Substitutions in a minibinder designed against an Actinoplanes MoaF-like protein

The target was a MoaF-like domain-containing protein from an unclassified Actinoplanes, and the sequence used may be only one domain of it. The site was a largely hydrophobic patch of β-strands and adjoining loops, bordered by polar and charged residues. A 66-residue minibinder met it through its second and third helices.

Target sequence: MTDIAEATEIPAGYSFDIDFQLFQSRITFTSPTQLIFAILTGSQAGLSQTVDYQSIPLRPGLFAVSWQEPNHTTVVHLEDFAEGRVHANLTQPDGTFLRLSGTILS

Starting binder: MFRDEEEIFEYLVERISAALGRELTDRERDAVRDKVREYGLDPDDPEAVERAAREQVAIFLRFVAN

Co-folded model of the target and the binder:
């Protein structure tokens, strides 16, 4: 796969960084069912989690990626490789809803 | 309750600053201002402003806190 912005599936082993403005993170799709989400900056730098995810291709270069953290936080990412953006919704176990948007770093 | 977007922004900044126990940096303030615009917060809807404040505090505590 030479261009993720036109991909119809996320390539095995694909990794990218996201600048959420307040912090940066990395996602690595280690298998068709697992990814690692890692925080790269700030007081949480070095924190990572391996999670089971689902990806739904919405159109070339745009994927709905979802998972649940071990603490039951539910995460949905819209990973828009065509536009270079990620929109993330997190619902924490106590019902707190977090909405984040970031740019994909190359 | 709020006069305009700027008063909402300062309220959010004050709530986050109190939760962190420090002043926000210019970069952090810029992020809050962007969120006020993105949320489309209505000065006449203080409940929506309060929900946004709680969300922003939670984001900072989770991803930014020292």

All structures and binding effects came from computation, not from experiment. Each design carried one binder substitution and was compared with the reference, the best design up to that point, initially the starting binder.

1. Glu55Gln, in helix 3, was predicted to bind much more weakly. The glutamate had lain against target Phe97, Leu98 and Arg99, forming a salt bridge with Arg99 and a hydrogen bond to its backbone. Neutral glutamine made only a hydrogen bond to the Phe97 backbone, and helix 2 lost contacts with target Gln21 and Leu22. In this background, the combined losses probably explained the decline.

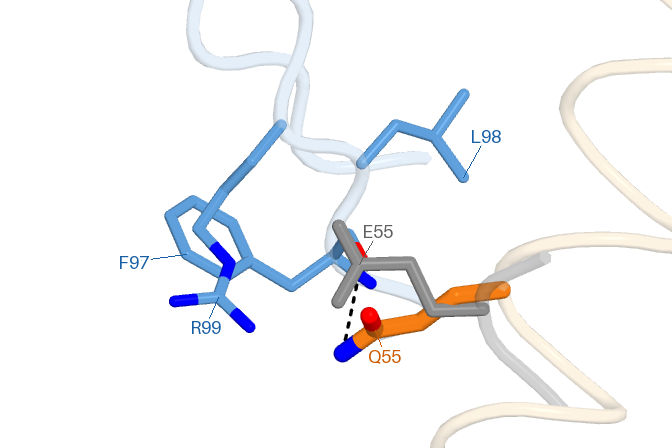
Glu55Gln beside target Phe97, Leu98 and Arg99, with the old side chain in gray, the new one in orange and target residues in blue. Only one of the repeated predictions is pictured each time, with dashes for its possible hydrogen bonds; the text goes by what most predictions agree on, which may be fewer bonds.

2. Lys35Ala, in helix 2, left predicted binding about the same. The lysine's hydrogen bond to the backbone of target Arg99 disappeared, and alanine made no lasting contact, suggesting that the bond contributed little.

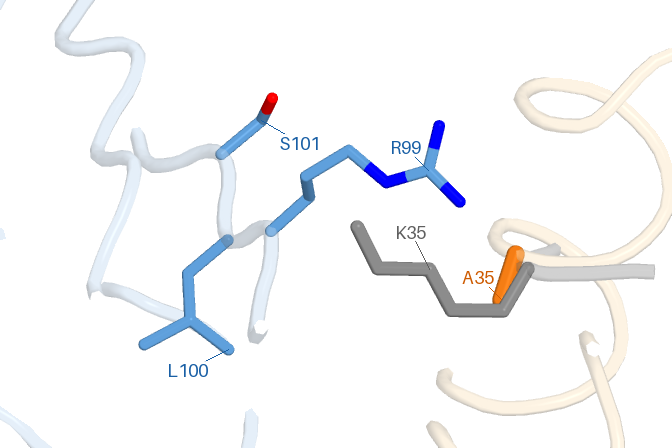
Lys35Ala with target Arg99, Leu100 and Ser101.

3. With Val64Leu, at the end of helix 3, predicted binding was essentially unchanged. Leucine rested on target Leu22 as valine had, and its backbone hydrogen-bonded to target Ser43. Elsewhere, binder Lys35 lost its bond to Arg99 and Glu55 its packing on Phe97. Either aliphatic side chain appeared adequate.

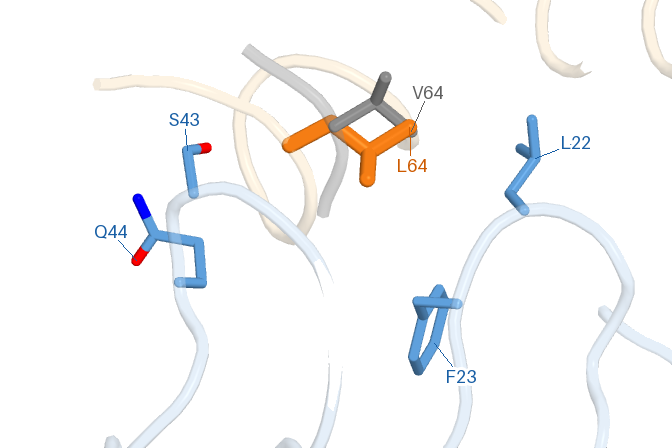
Val64Leu with target Leu22, Phe23, Ser43 and Gln44.

4. Phe60Lys, in helix 3, was predicted to bind far more weakly. The phenylalanine had covered target Leu22, whereas the variant could not be placed reliably on the target. A charged amine was probably a poor partner for this hydrophobic loop residue.

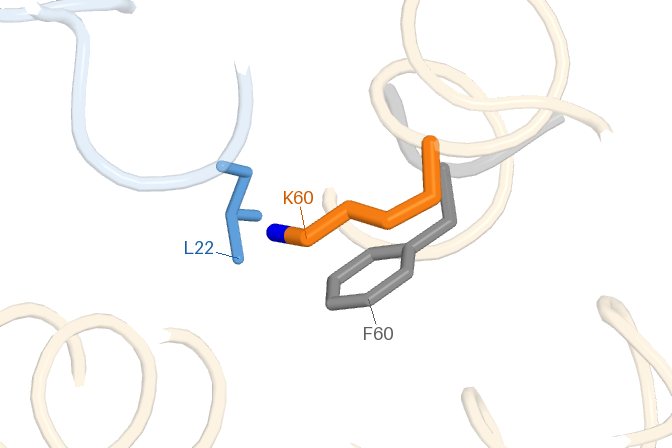
Phe60Lys with target Leu22.

5. The Phe63Ile design was predicted to bind much more weakly, and its position on the target was uncertain. The ring, on helix 3, had nestled among target Phe23, Ile39, Leu90 and Leu100. Isoleucine is also hydrophobic, but it is shorter and not flat, and presumably could not fill that space.

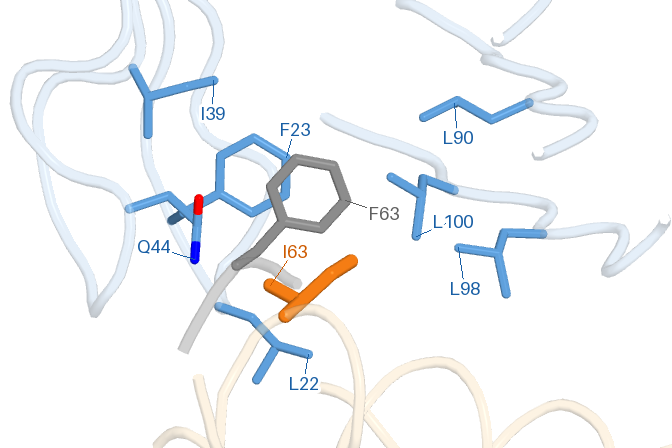
Phe63Ile with target residues including Phe23, Ile39, Leu90 and Leu100.

6. Ala58Ser, in helix 3, made no appreciable difference to predicted binding. Alanine had only grazed target Gln92, Thr96 and Leu98, and serine stayed in marginal contact with Thr96 and Leu98, its hydroxyl finding no evident partner.

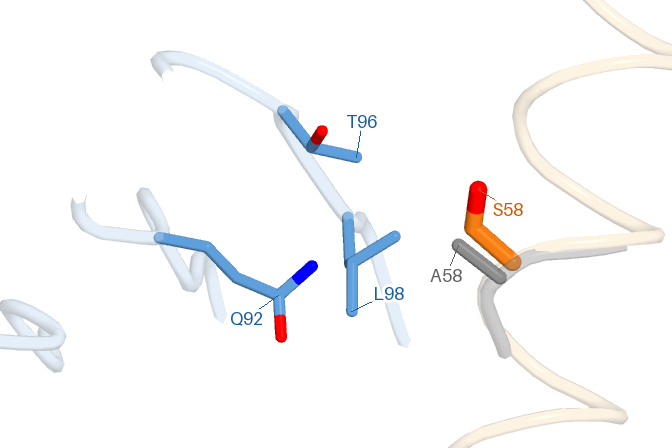
Ala58Ser with target Gln92, Thr96 and Leu98.

7. Glu55Asp was predicted to bind far more weakly. The shorter acid kept the salt bridge with target Arg99 but lost the backbone hydrogen bond and the packing along Phe97 to Arg99. Binder Arg62 gained contacts with target Gln92 and Leu98, while helix 2 again lost some with Gln21 and Leu22. Charge alone was evidently insufficient, and reaching Arg99 with a shorter side chain may have disturbed the fit.

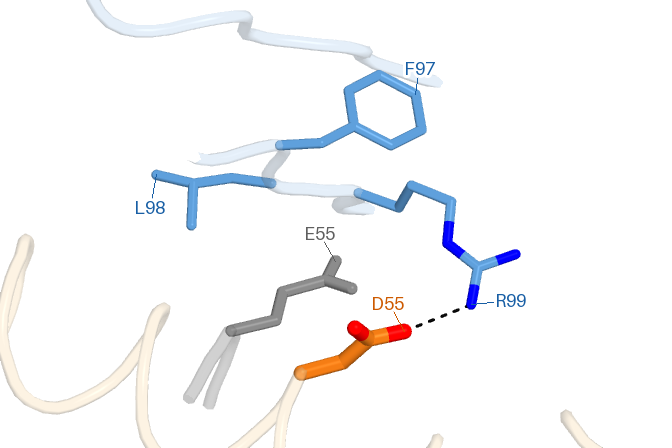
Glu55Asp with target Phe97, Leu98 and Arg99.

8. Tyr39Glu, in helix 2, was predicted to bind more tightly and became the reference. Tyrosine had leaned on target Arg99, and glutamate formed a salt bridge with it instead. This charge pairing apparently outweighed the loss of binder Glu55's packing on target Phe97 and the new closeness of binder Lys35 to the similarly charged Arg99.

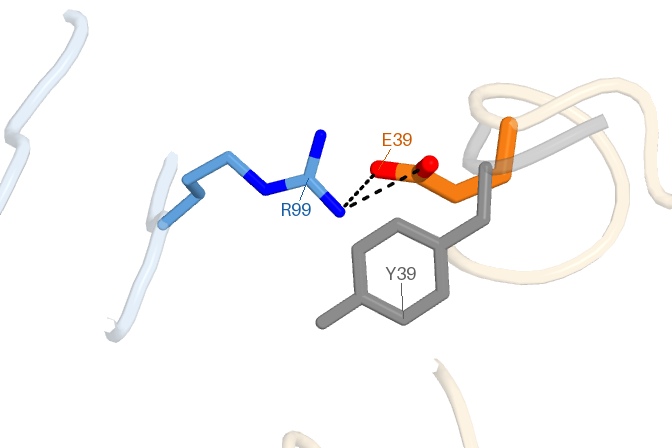
Tyr39Glu with target Arg99.

9. Predicted binding held roughly level with Ala58Thr. Threonine settled against target Leu98, which alanine had only brushed. The backbones of binder Arg62 and Phe63 gained hydrogen bonds to target Ser43, but Arg62 lost its salt bridge with target Glu69, and these changes may have cancelled.

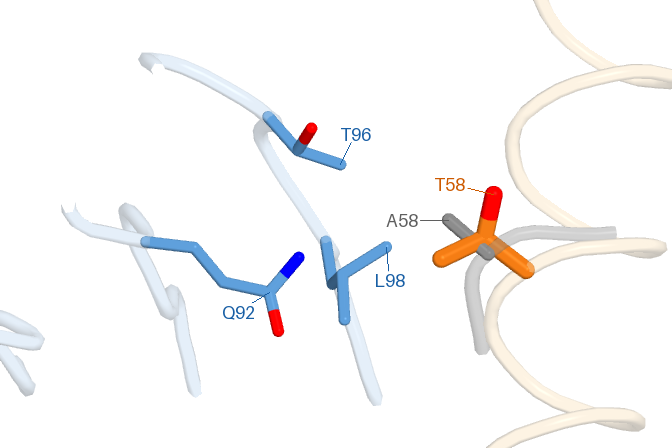
Ala58Thr with target Gln92, Thr96 and Leu98.

10. Arg27Lys, in helix 2, was predicted to bind about as tightly as the reference. Arginine had hydrogen-bonded to the backbone of target Gln21, while lysine scarcely reached that residue, so the bond seemed dispensable.

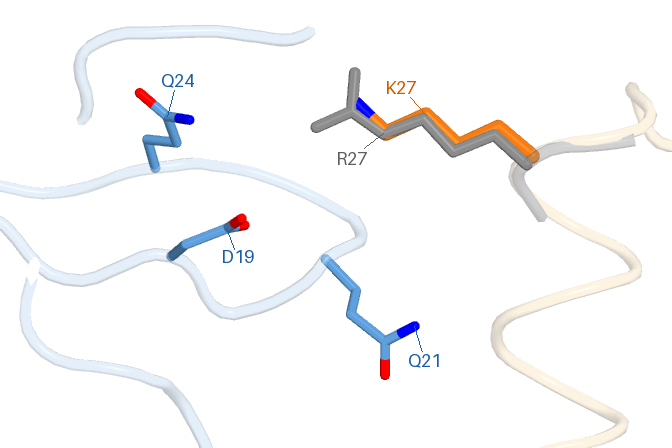
Arg27Lys with target Asp19, Gln21 and Gln24.

11. Ala31Val, in helix 2, was neutral for predicted binding. Alanine had sat against target Gln21 and Leu22, and valine kept only Leu22. The hydrogen bonds from binder Asp34 to Gln21 and from Lys35 to Arg99 also disappeared, at no evident net cost.

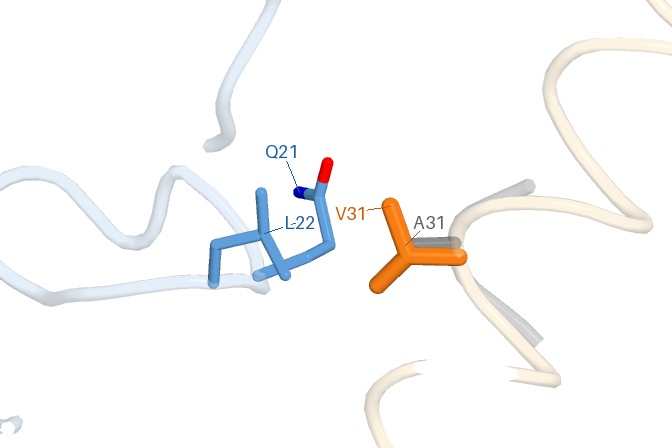
Ala31Val with target Gln21 and Leu22.

12. Glu28Ala, in helix 2, was predicted to bind more weakly. Both side chains made only faint contact with target Leu22, and binder Arg27 even gained a salt bridge with target Asp19 and packing on Gln21. The contacts did not explain the result.

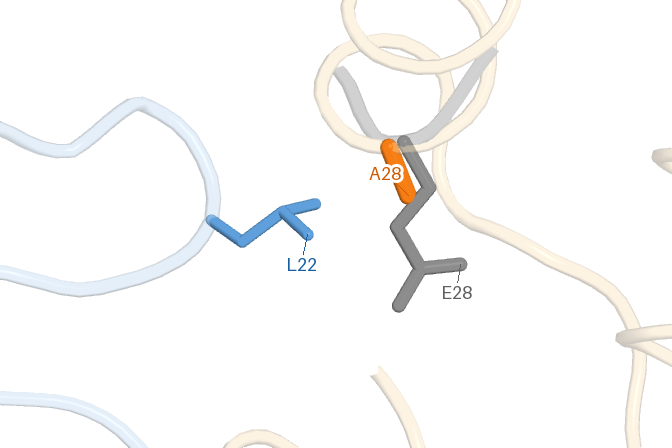
Glu28Ala with target Leu22.

13. With Arg62Ile, in helix 3, the binder was predicted to bind much more weakly. Arginine had formed a salt bridge with target Glu69, whereas isoleucine lay against target Phe23 and Leu90 in a different binding arrangement. Design 9 had lost that salt bridge without penalty, so the arginine's length and polarity may also have helped to orient the binder.

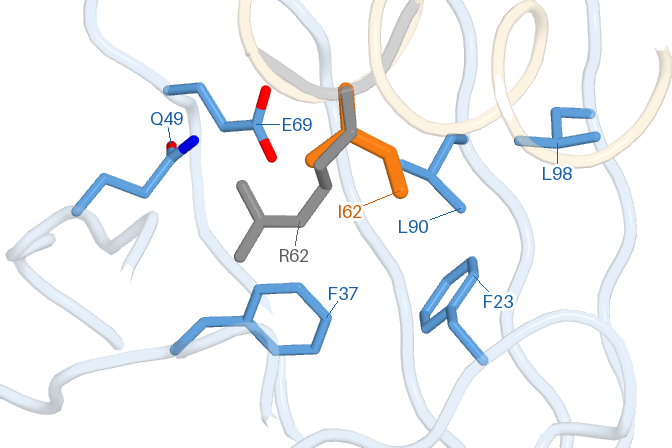
Arg62Ile, with the old binder laid onto the new pose, among target residues including Phe23, Glu69 and Leu90.

14. Glu55Ala was predicted to bind more tightly and was carried forward alongside Tyr39Glu. Alanine gave up the glutamate's contacts with target Arg99 and kept only the packing on Leu98. Binder Arg54 gained a salt bridge with target Asp94 and a hydrogen bond to Thr96, the Arg62 backbone bonded to target Gln44, and Lys35 no longer crowded the charge of Arg99.

Glu39 now supplied a partner for Arg99, which may have made Glu55 redundant, and a small side chain may have let helix 3 settle differently. Glutamine and aspartate had been tried only with Tyr39 present, so the effects of side chain and background could not be separated.

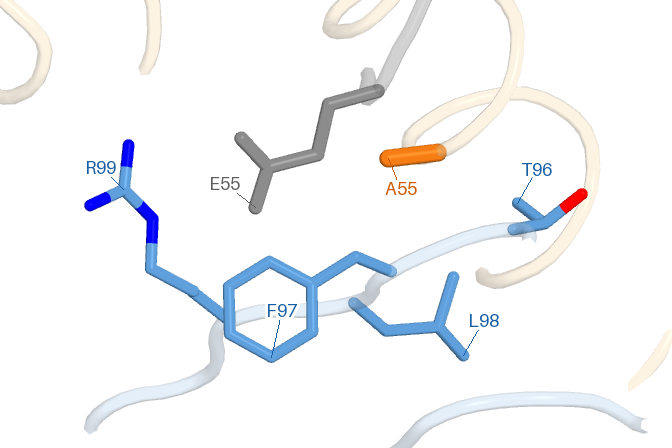
Glu55Ala with target Thr96, Phe97, Leu98 and Arg99.

15. Arg62Gly was predicted to bind far more weakly and gave no dependable arrangement on the target. Arginine had paired with target Glu69 and bonded through its backbone to Gln44. Like isoleucine, glycine lacks a long, charged side chain, and it may also have loosened the helix.

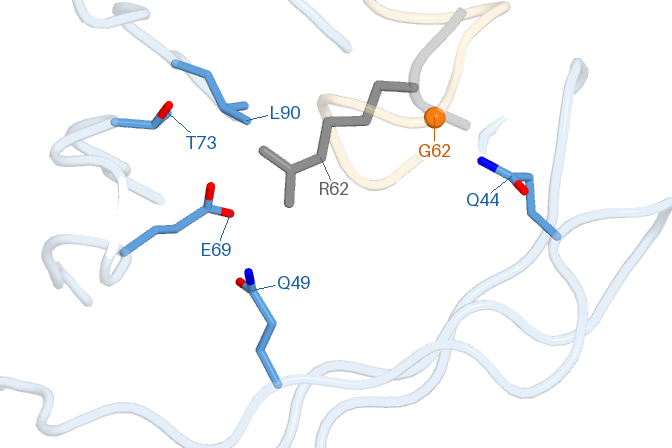
Arg62Gly, laid onto the earlier design's pose, with target residues including Gln44, Gln49 and Glu69.

16. Ala65Gly, in the loop after helix 3, was predicted to bind more tightly and became the reference. Alanine had packed against target Gln44 and bonded through its backbone to Ser43, whereas glycine hardly met either. However, the backbone of binder Leu61 gained a hydrogen bond to Gln44 and Phe63 gained packing on target Leu90, although Ala55 left Leu98. A smaller, more flexible residue probably let the end of the helix seat better.

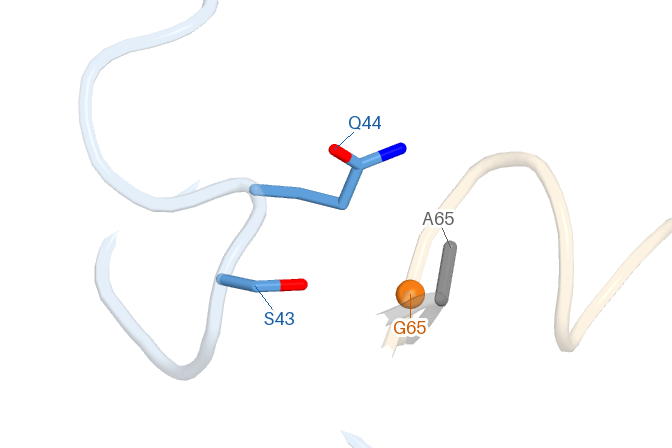
Ala65Gly with target Ser43 and Gln44.

17. The Phe63Leu design was predicted to bind much more weakly. Leucine kept target Phe23 and Leu100 and reached Leu98, but lost Phe37, Ile39 and Leu90. The binder shifted, breaking the salt bridges from its Glu39 to target Arg99 and from its Arg54 to target Asp94, and new contacts with target Gln21, Arg85 and Gln92 did not compensate. As with isoleucine, an aliphatic side chain seemed unable to replace the ring.

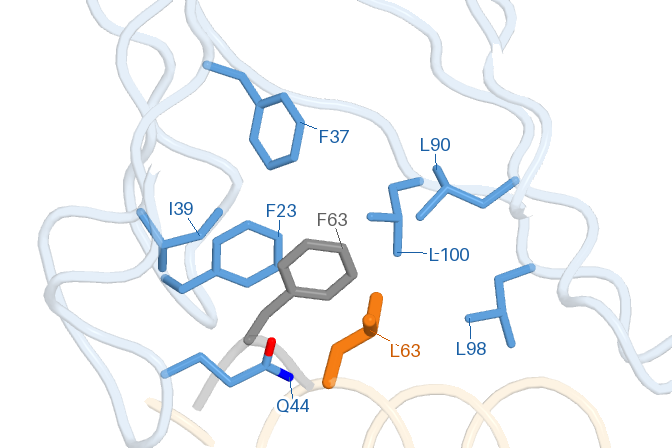
Phe63Leu with target residues including Phe23, Phe37, Ile39, Leu90 and Leu100.

18. Gly65Ile was predicted to bind more weakly. Isoleucine restored the packing on target Gln44 and the backbone bond to Ser43 seen with alanine, but the backbones of binder Leu61 and Val64 lost their bonds to Gln44 and Ser43, respectively. A side chain here appeared to compete with the neighboring backbone for the target loop.

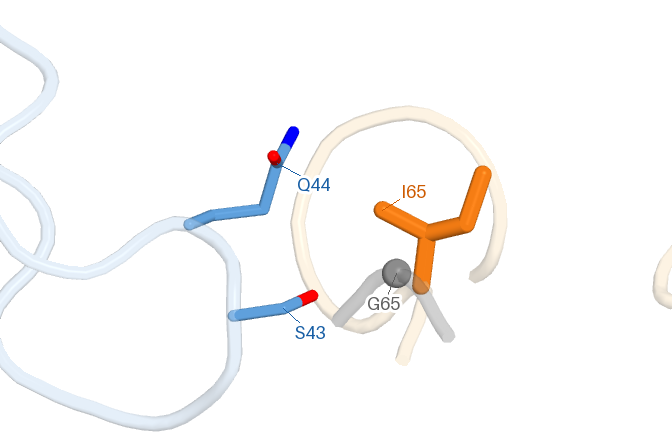
Gly65Ile with target Ser43 and Gln44.

Design 16, combining Tyr39Glu, Glu55Ala and Ala65Gly, was the best overall. It was predicted to bind much more tightly than the starting binder, and its interface was modelled with confidence.

Final binder: MFRDEEEIFEYLVERISAALGRELTDRERDAVRDKVREEGLDPDDPEAVERAARAQVAIFLRFVGN

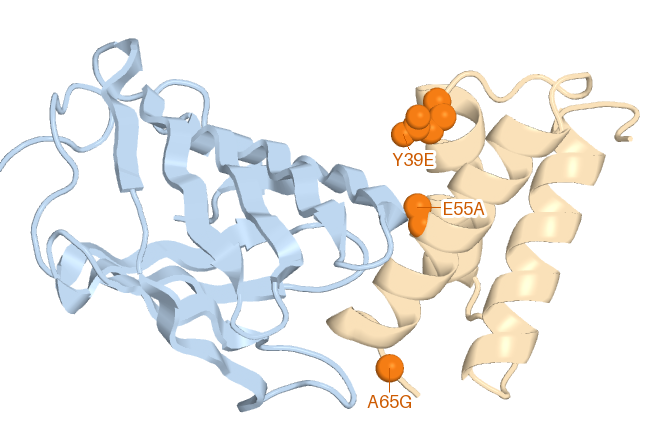
The final complex, with the target in pale blue, the binder in pale orange and side chains that differ from the start as orange spheres.

The predictions favored a hydrophobic center, with binder Phe63 among target Phe23, Phe37, Ile39, Leu90 and Leu100, and binder Phe60 over target Leu22. Binder Ile59 covered target Leu98 and Leu100 but was never varied. Around this center, they favored arginine at binder position 62 near target Glu69 and glutamate at 39 opposite target Arg99. With that glutamate present, alanine was preferred at 55, accompanied by binder Arg54 pairing with target Asp94. Glycine suited position 65, where the nearby backbone met target Ser43 and Gln44.

Binder positions 27, 31, 35, 58 and 64 tolerated the substitutions tried. The predictions argued against aliphatic replacements for Phe63, lysine at 60, isoleucine or glycine at 62, isoleucine at 65, alanine at 28 and, at least alongside Tyr39, glutamine or aspartate at 55.